Side-chain preferences of a minibinder against a bacterial DUF309 protein

A methionine, lying on a helix among several arginines, was the most distinctive residue of the site studied on this bacterial DUF309 domain-containing protein. The rest of the site included a helical face with exposed alanines and a loop bearing an aspartate and a phenylalanine.

Target sequence: MVVPPSEQDAYDELSAYTLAHDDPAFIHQYVVDAFAAQYATPDDPPIRLAFALMGLCLHLERGYPGRQVQLFHMRIARKRRQWPVFEAPAVRGTLTPTDVVEKASGPERDGMIDAWCTSVWAAWEDSHESITAMIRDLGE

Starting design, a 90-residue minibinder: MSELEKKLFELLAKIETKEDLEKFIEEFKKVGTPTAKRAIRIMKRAVKLGKPDLKRFGIDAMYFIETKEGVKDTKAYFEEREKIHEKHYQ

A model of the two together, with the target as the first chain:
């Protein structure tokens, strides 16, 4: 899968947007995870997709703020050397980074970030049980 | 840990100013991967847009190394990473 240039540009803008100011919740983590899950390729190390899907699950199902997802990722990276592969759905979400940047900066864009994450996570529904089990096995 | 990783952690622990970030970025360029190059562009864009948390950029850049490139000496690497994270975020 190749990331369309317009989506890469939108992702870079969203990344700069979420990193431009101090954010205790660290919503940038959600942007990284959604993009990694939406555009994962077989060439990616398996850890990238596994971490993205676990991050989406923790945020959307458990209400974790981005900083807590980041801390979880750092802790569990030491527990395994190998990560499972997940079968990618044909459609990986109904929203894309371009849809998010079309919203005005501030609450509208931040809400669209969550909508984008939700649409990506929903697309991976066949993997939800595996991801939930993996999170539980890693101590959450 | 590699010599590059040790230097990156040393620089990361000392970031206080934009000049410190520039030193970190120059050393981080040596990672050389497409992911590292993109992270550098994003950091520079964020600085232009506002006043980012400079320490979070460094931590996020090291996170990409951990998750994207595969980590060889994972225990020592993550122990040091965790110390820096606690230093910057209490």
């Amino acid at each position: 899968m190749v990331v369309p240039p317009s989506e890469q540009d939108a992702y870079d803008e969203l990344s700069a947007y979420t990193l431009a100011h101090d954010d205790p919740a660290f919503i940038h983590q959600y942007v990284v995870d959604a993009f990694a899950a939406q555009y994962a390729t077989p060439d990616d190390p398996p850890i990238r997709l596994a971490f993205a899907l676990m991050g989406l699950c923790l945020h959307l199902e458990r209400g974790y703020p981005g900083r807590q997802v980041q801390l979880f990722h750092m802790r569990i990276a030491r527990k395994r050397r190998q990560w499972p592969v997940f079968e990618a759905p044909a459609v990986r979400g109904t929203l894309t980074p371009t849809d998010v940047v079309e919203k005005a900066s501030g609450p509208e864009r931040d809400g669209m970030i969550d909508a984008w994450c939700t649409s990506v996570w929903a697309a991976w529904e066949d993997s939800h049980e595996s991801i939930t089990a993996m999170i539980r096995d890693l101590g959450e | 840990m590699s010599e590059l990783e040790k230097k990156l952690f040393e620089l990361l622990a000392k970031i206080e100013t934009k000049e410190d970030l520039e030193k970190f970025i120059e050393e981080f360029k040596k990672v050389g991967t497409p992911t590292a190059k993109r992270a550098i562009r994003i950091m520079k864009r964020a600085v232009k847009l506002g006043k980012p948390d400079l320490k979070r950029f460094g931590i996020d850049a090291m996170y990409f190394i951990e998750t994207k490139e595969g980590v060889k000496d994972t225990k020592a690497y993550f122990e040091e990473r965790e110390k820096i994270h606690e230093k910057h975020y209490q």

Nothing was measured: the structures were computed, and the effect of every change was judged from the predicted interface. In the starting model, the binder's third helix lay along the target from Q8 to L19, and the loop after it met target A20. The fourth helix reached target F26, Q70 and H73, while the fifth covered the methionine, M74, and its neighbours. Each step applied one or two swaps to the current lead, meaning the best design up to that point.

(1) R45E reversed the charge of a binder arginine in the third helix, which had formed a salt bridge with target E13 and rested against A16. The variant was about as good a predicted binder as the starting design, which remained the current lead. The glutamate kept the A16 contact without the salt bridge, and binder K68 drew away from target R48. The pairing with E13 therefore appeared to contribute little.

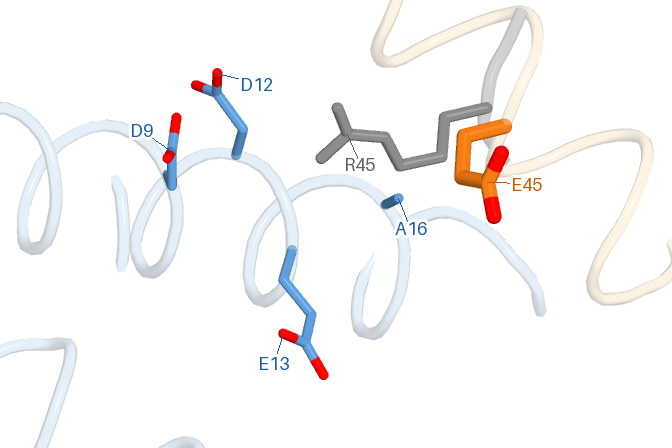
R45E is shown with the old side chain in gray, the new one in orange, and target D9, D12, E13 and A16 in blue. Only one of the repeated predictions is pictured each time, with dashes for its possible hydrogen bonds; the text follows the consensus of the predictions, so the two can differ.

(2) R45F put an aromatic ring in place of the same arginine, beside target E13 and A16. This gave a far poorer predicted binder, and the swap was dropped. The complex could not be modelled with confidence. Since glutamate had given up the salt bridge without penalty, the likelier cause was a bulky, nonpolar ring at a position better suited to a flexible, polar side chain.

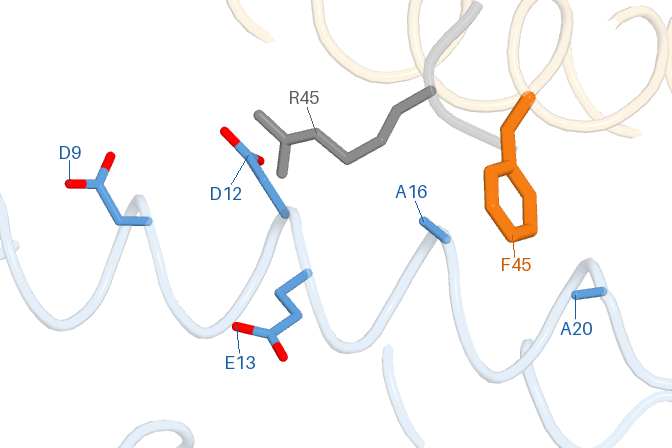
R45F is shown with target D9, D12, E13, A16 and A20.

(3) In the binder's fourth helix, D60T replaced an aspartate that lay against target F26 and hydrogen-bonded to Q70. Predicted binding was essentially unchanged, and the current lead stood. Threonine only grazed target L19, F26 and H28, and binder H85 lost its contact with target L71. Neither the aspartate's charge nor its hydrogen bond seemed essential.

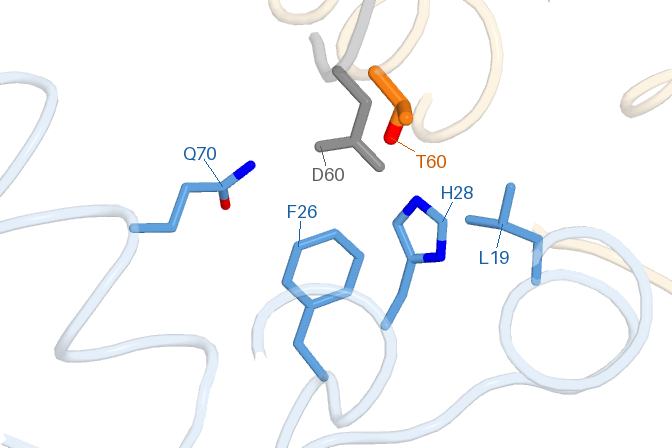
D60T is shown with target L19, F26, H28 and Q70.

(4) This step combined I59Y and E82D. Binder I59 had scarcely reached target Q70, whereas E82, in the fifth helix, formed a salt bridge with target R78. The pair made a poorer predicted binder and was not kept. The tyrosine settled against target M74, and the shorter aspartate still paired with R78. These contacts did not explain the decline, and neither swap could be blamed alone.

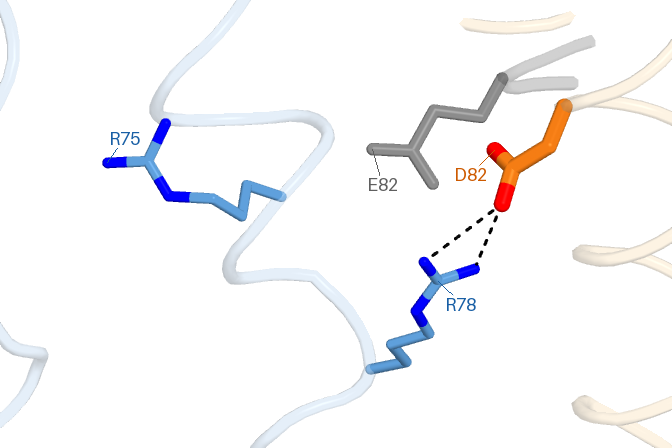
E82D is shown with target R75 and R78.

(5) K51S shortened a lysine in the binder's loop whose backbone was hydrogen-bonded to that of target A20. The result was a much poorer predicted binder than the current lead. No reliable placement on the target emerged. Serine has the same backbone groups as lysine, so the effect was probably indirect, perhaps through the loop shape that presented them to A20.

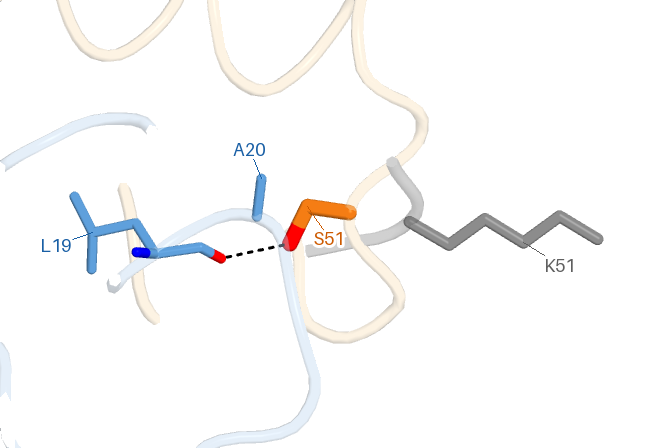
K51S is shown with target L19 and A20.

(6) K51I placed a branched, hydrophobic side chain at the same backbone contact with target A20. It too was a far poorer predicted binder, and lysine was retained. The bound arrangement was again uncertain. Branching close to the backbone restricts the conformations open to isoleucine, and together with the serine result this suggested that the loop favored lysine's long, flexible, charged side chain.

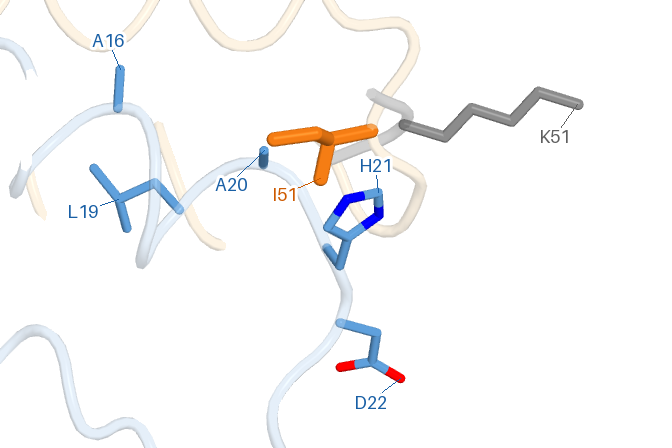
K51I, laid onto the earlier design's pose, is shown with target A16, L19, A20, H21 and D22.

(7) At the next loop position, P52Y exchanged a binder proline resting on target A20 for tyrosine. Predicted binding fell sharply, and the swap was set aside. The model was too uncertain for new contacts to be read. Proline's ring constrains the backbone, so the change may have loosened the turn, added more bulk than the space allowed, or both.

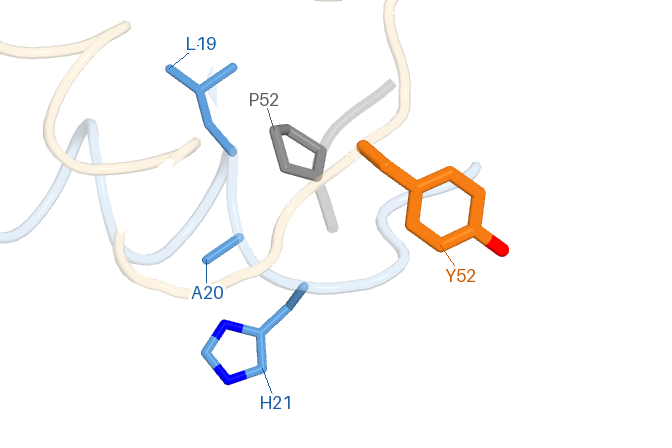
P52Y is shown with target L19, A20 and H21.

(8) G50L added a side chain to the binder glycine at the start of the loop, which had only brushed target A20 and H21. A far poorer predicted binder resulted, leaving the current lead in place. The variant had no dependable position on the target. Glycine often ends a helix with backbone angles that other residues adopt less readily, which could explain why so light a contact mattered.

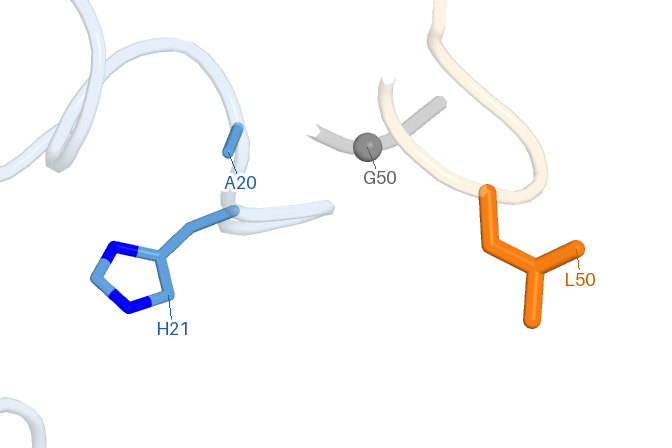
G50L is shown with target A20 and H21.

(9) G50H replaced that glycine, near target A20 and H21, with a more polar residue. This variant was likewise a much poorer predicted binder and was discarded. Its complex was also unresolved. The similar cost of leucine and histidine pointed to backbone geometry or lack of room, more than to side-chain polarity.

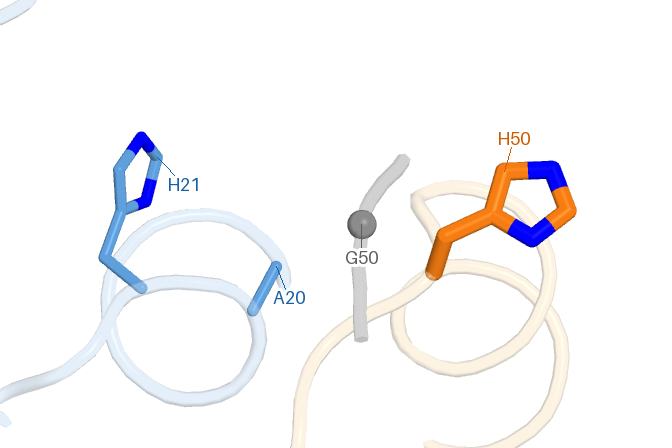
G50H is shown with target A20 and H21.

(10) Near the binder's C terminus, Y89G removed a tyrosine that both lay against target R67 and hydrogen-bonded to it. The design became a poorer predicted binder, so tyrosine stayed. Glycine made no consistent contact with the target. Loss of the ring against the arginine was a plausible cause, although glycine may also have frayed the end of the fifth helix.

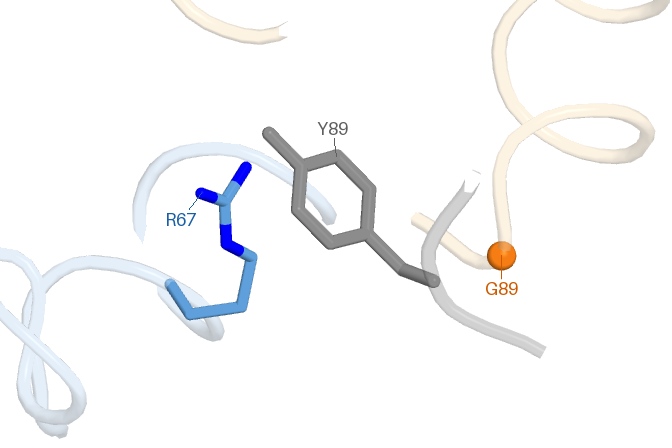
Y89G is shown with target R67.

(11) D60L substituted a hydrophobic residue for the binder aspartate that touched target F26 and Q70. The variant was neither a better nor a poorer predicted binder, and was not adopted. Leucine fitted against target L19, F26 and H28, while binder Y89 gained a backbone hydrogen bond to target R67. The added nonpolar contact may simply have offset the lost bond to Q70.

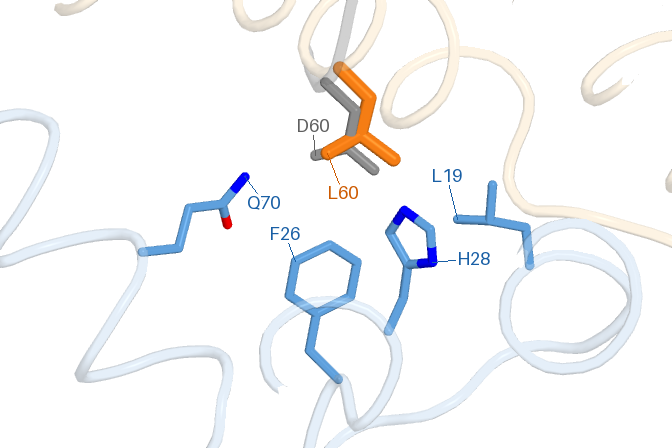
D60L is shown with target L19, F26, H28 and Q70.

(12) D60Y and K68Y introduced two tyrosines into the fourth helix, replacing the aspartate at target F26 and Q70 and a lysine pressed against the similarly charged target R48. Together they gave a predicted binder comparable to the current lead, which was retained. Binder Y60 met target L19 and H28, and Y68 lay on R48 and hydrogen-bonded to it. Both sites seemed able to house a ring, though opposing effects could have cancelled.

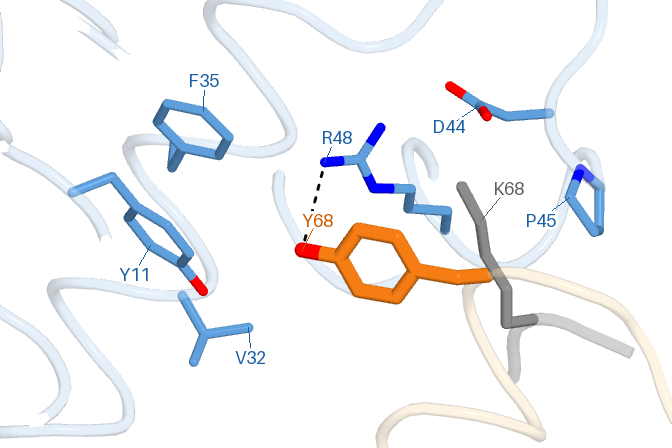
K68Y is shown with target Y11, V32, F35, D44, P45 and R48.

(13) E79Y changed a fifth-helix glutamate that made only glancing contact with target R78. Predicted binding held level, and the swap was not carried forward. The tyrosine leaned on R78, binder Y63 reached target V32, and binder H85 reached target Q70, while binder K68 left target R48. Additional contacts evidently did not guarantee a better prediction.

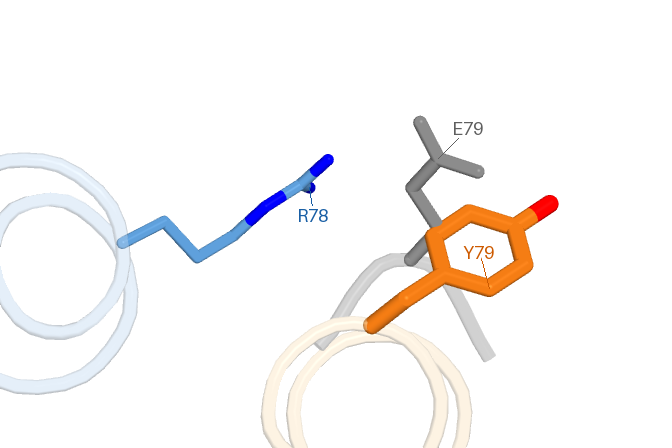
E79Y is shown with target R78.

(14) R56Q and R81L replaced two binder arginines. R56, in the fourth helix, had formed a salt bridge with target D22 while sitting near the positive target R67, and R81, in the fifth, had rested on target M74. The variant was a far better predicted binder and became the current lead. Q56 lay against target F26 and hydrogen-bonded to Q70, and L81 kept the M74 contact. Elsewhere, binder Y63 gained a hydrogen bond to target Q29, binder K68 and E82 reached target D44 and M74 respectively, and binder R45 lost its salt bridge with target E13. Glutamine plausibly relieved repulsion from R67, and leucine offered the methionine an uncharged, hydrophobic partner on an arginine-rich helix. Neither swap was tested alone, so their shares remained unknown.

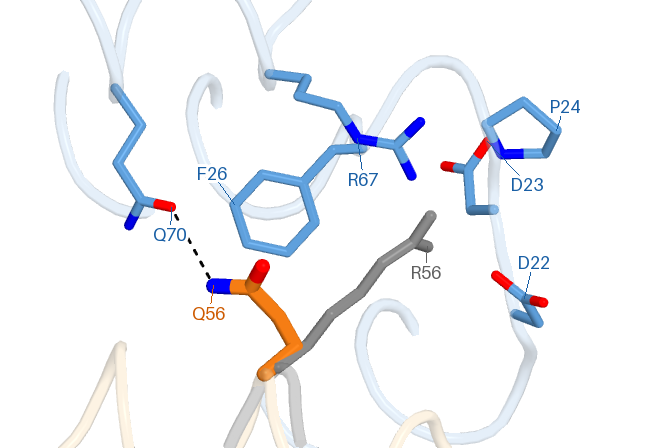
R56Q is shown with target D22, D23, P24, F26, R67 and Q70.

(15) K51A and F78L were applied to the new lead, in which binder K51 made its backbone bond to target A20 and binder F78 sat against target F51, M74 and A77. This was a much poorer predicted binder, and both swaps were rejected. Alanine touched A20 without the hydrogen bond, and leucine retained only A77. Binder P52 shifted from target A20 to H21, D53 moved away from target D22, and Q56 lost its bond to target Q70, which binder H85 now touched. A displaced loop would fit the earlier results at position 51, but thinner hydrophobic packing at position 78 may also have contributed.

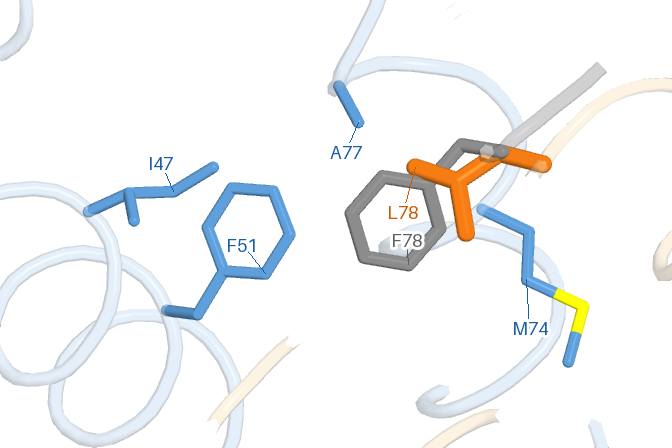
F78L is shown with target I47, F51, M74 and A77.

(16) E66A trimmed a fourth-helix glutamate that only skirted target P45 and I47. The swap produced a better predicted binder and was kept. Alanine was just as marginal a contact, but binder F78 now also reached I47. Removing a charge beside this nonpolar patch, with a residue that favors helices, may have let the surfaces fit more closely.

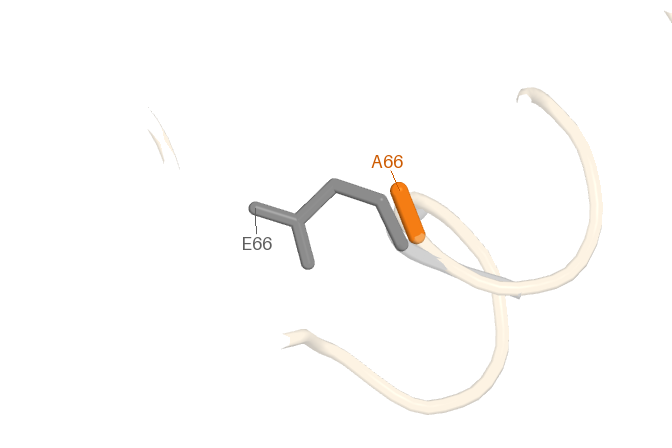
E66A is shown with no target residue near enough to be drawn.

The best design overall carried R56Q, E66A and R81L. It was a far better predicted binder than the start, and its interface was modelled with confidence.

Final sequence: MSELEKKLFELLAKIETKEDLEKFIEEFKKVGTPTAKRAIRIMKRAVKLGKPDLKQFGIDAMYFIATKEGVKDTKAYFEELEKIHEKHYQ

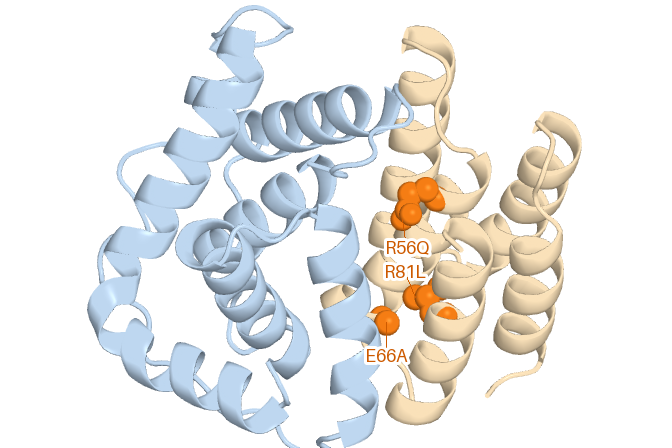
The final complex is shown with the target in pale blue, the binder in pale orange, and the side chains changed by R56Q, E66A and R81L as orange spheres.

The predictions favored a binder that covered the target's nonpolar patches with hydrophobic side chains. Binder F78 spanned target I47, F51, M74 and A77, with L81 also on M74, while binder I42, A46, L49 and F57 lined the face around target A16 and L19. Tyrosines supplied further support, Y63 by hydrogen-bonding to target Q29 and H73, and Y89 by lying against target R67. Neutral glutamine at binder position 56 and leucine at 81 were preferred, as a pair, to arginines facing the target's basic helix, and alanine was preferred to glutamate at 66. Position 60 accepted varied side chains, and position 45 accepted either charge.

The predictions argued against phenylalanine at binder position 45, glycine at 89, and the combination of I59Y with E82D. Above all, they favored preserving the binder's G50, K51 and P52 loop against target A20, since every variant that altered it was a far poorer predicted binder.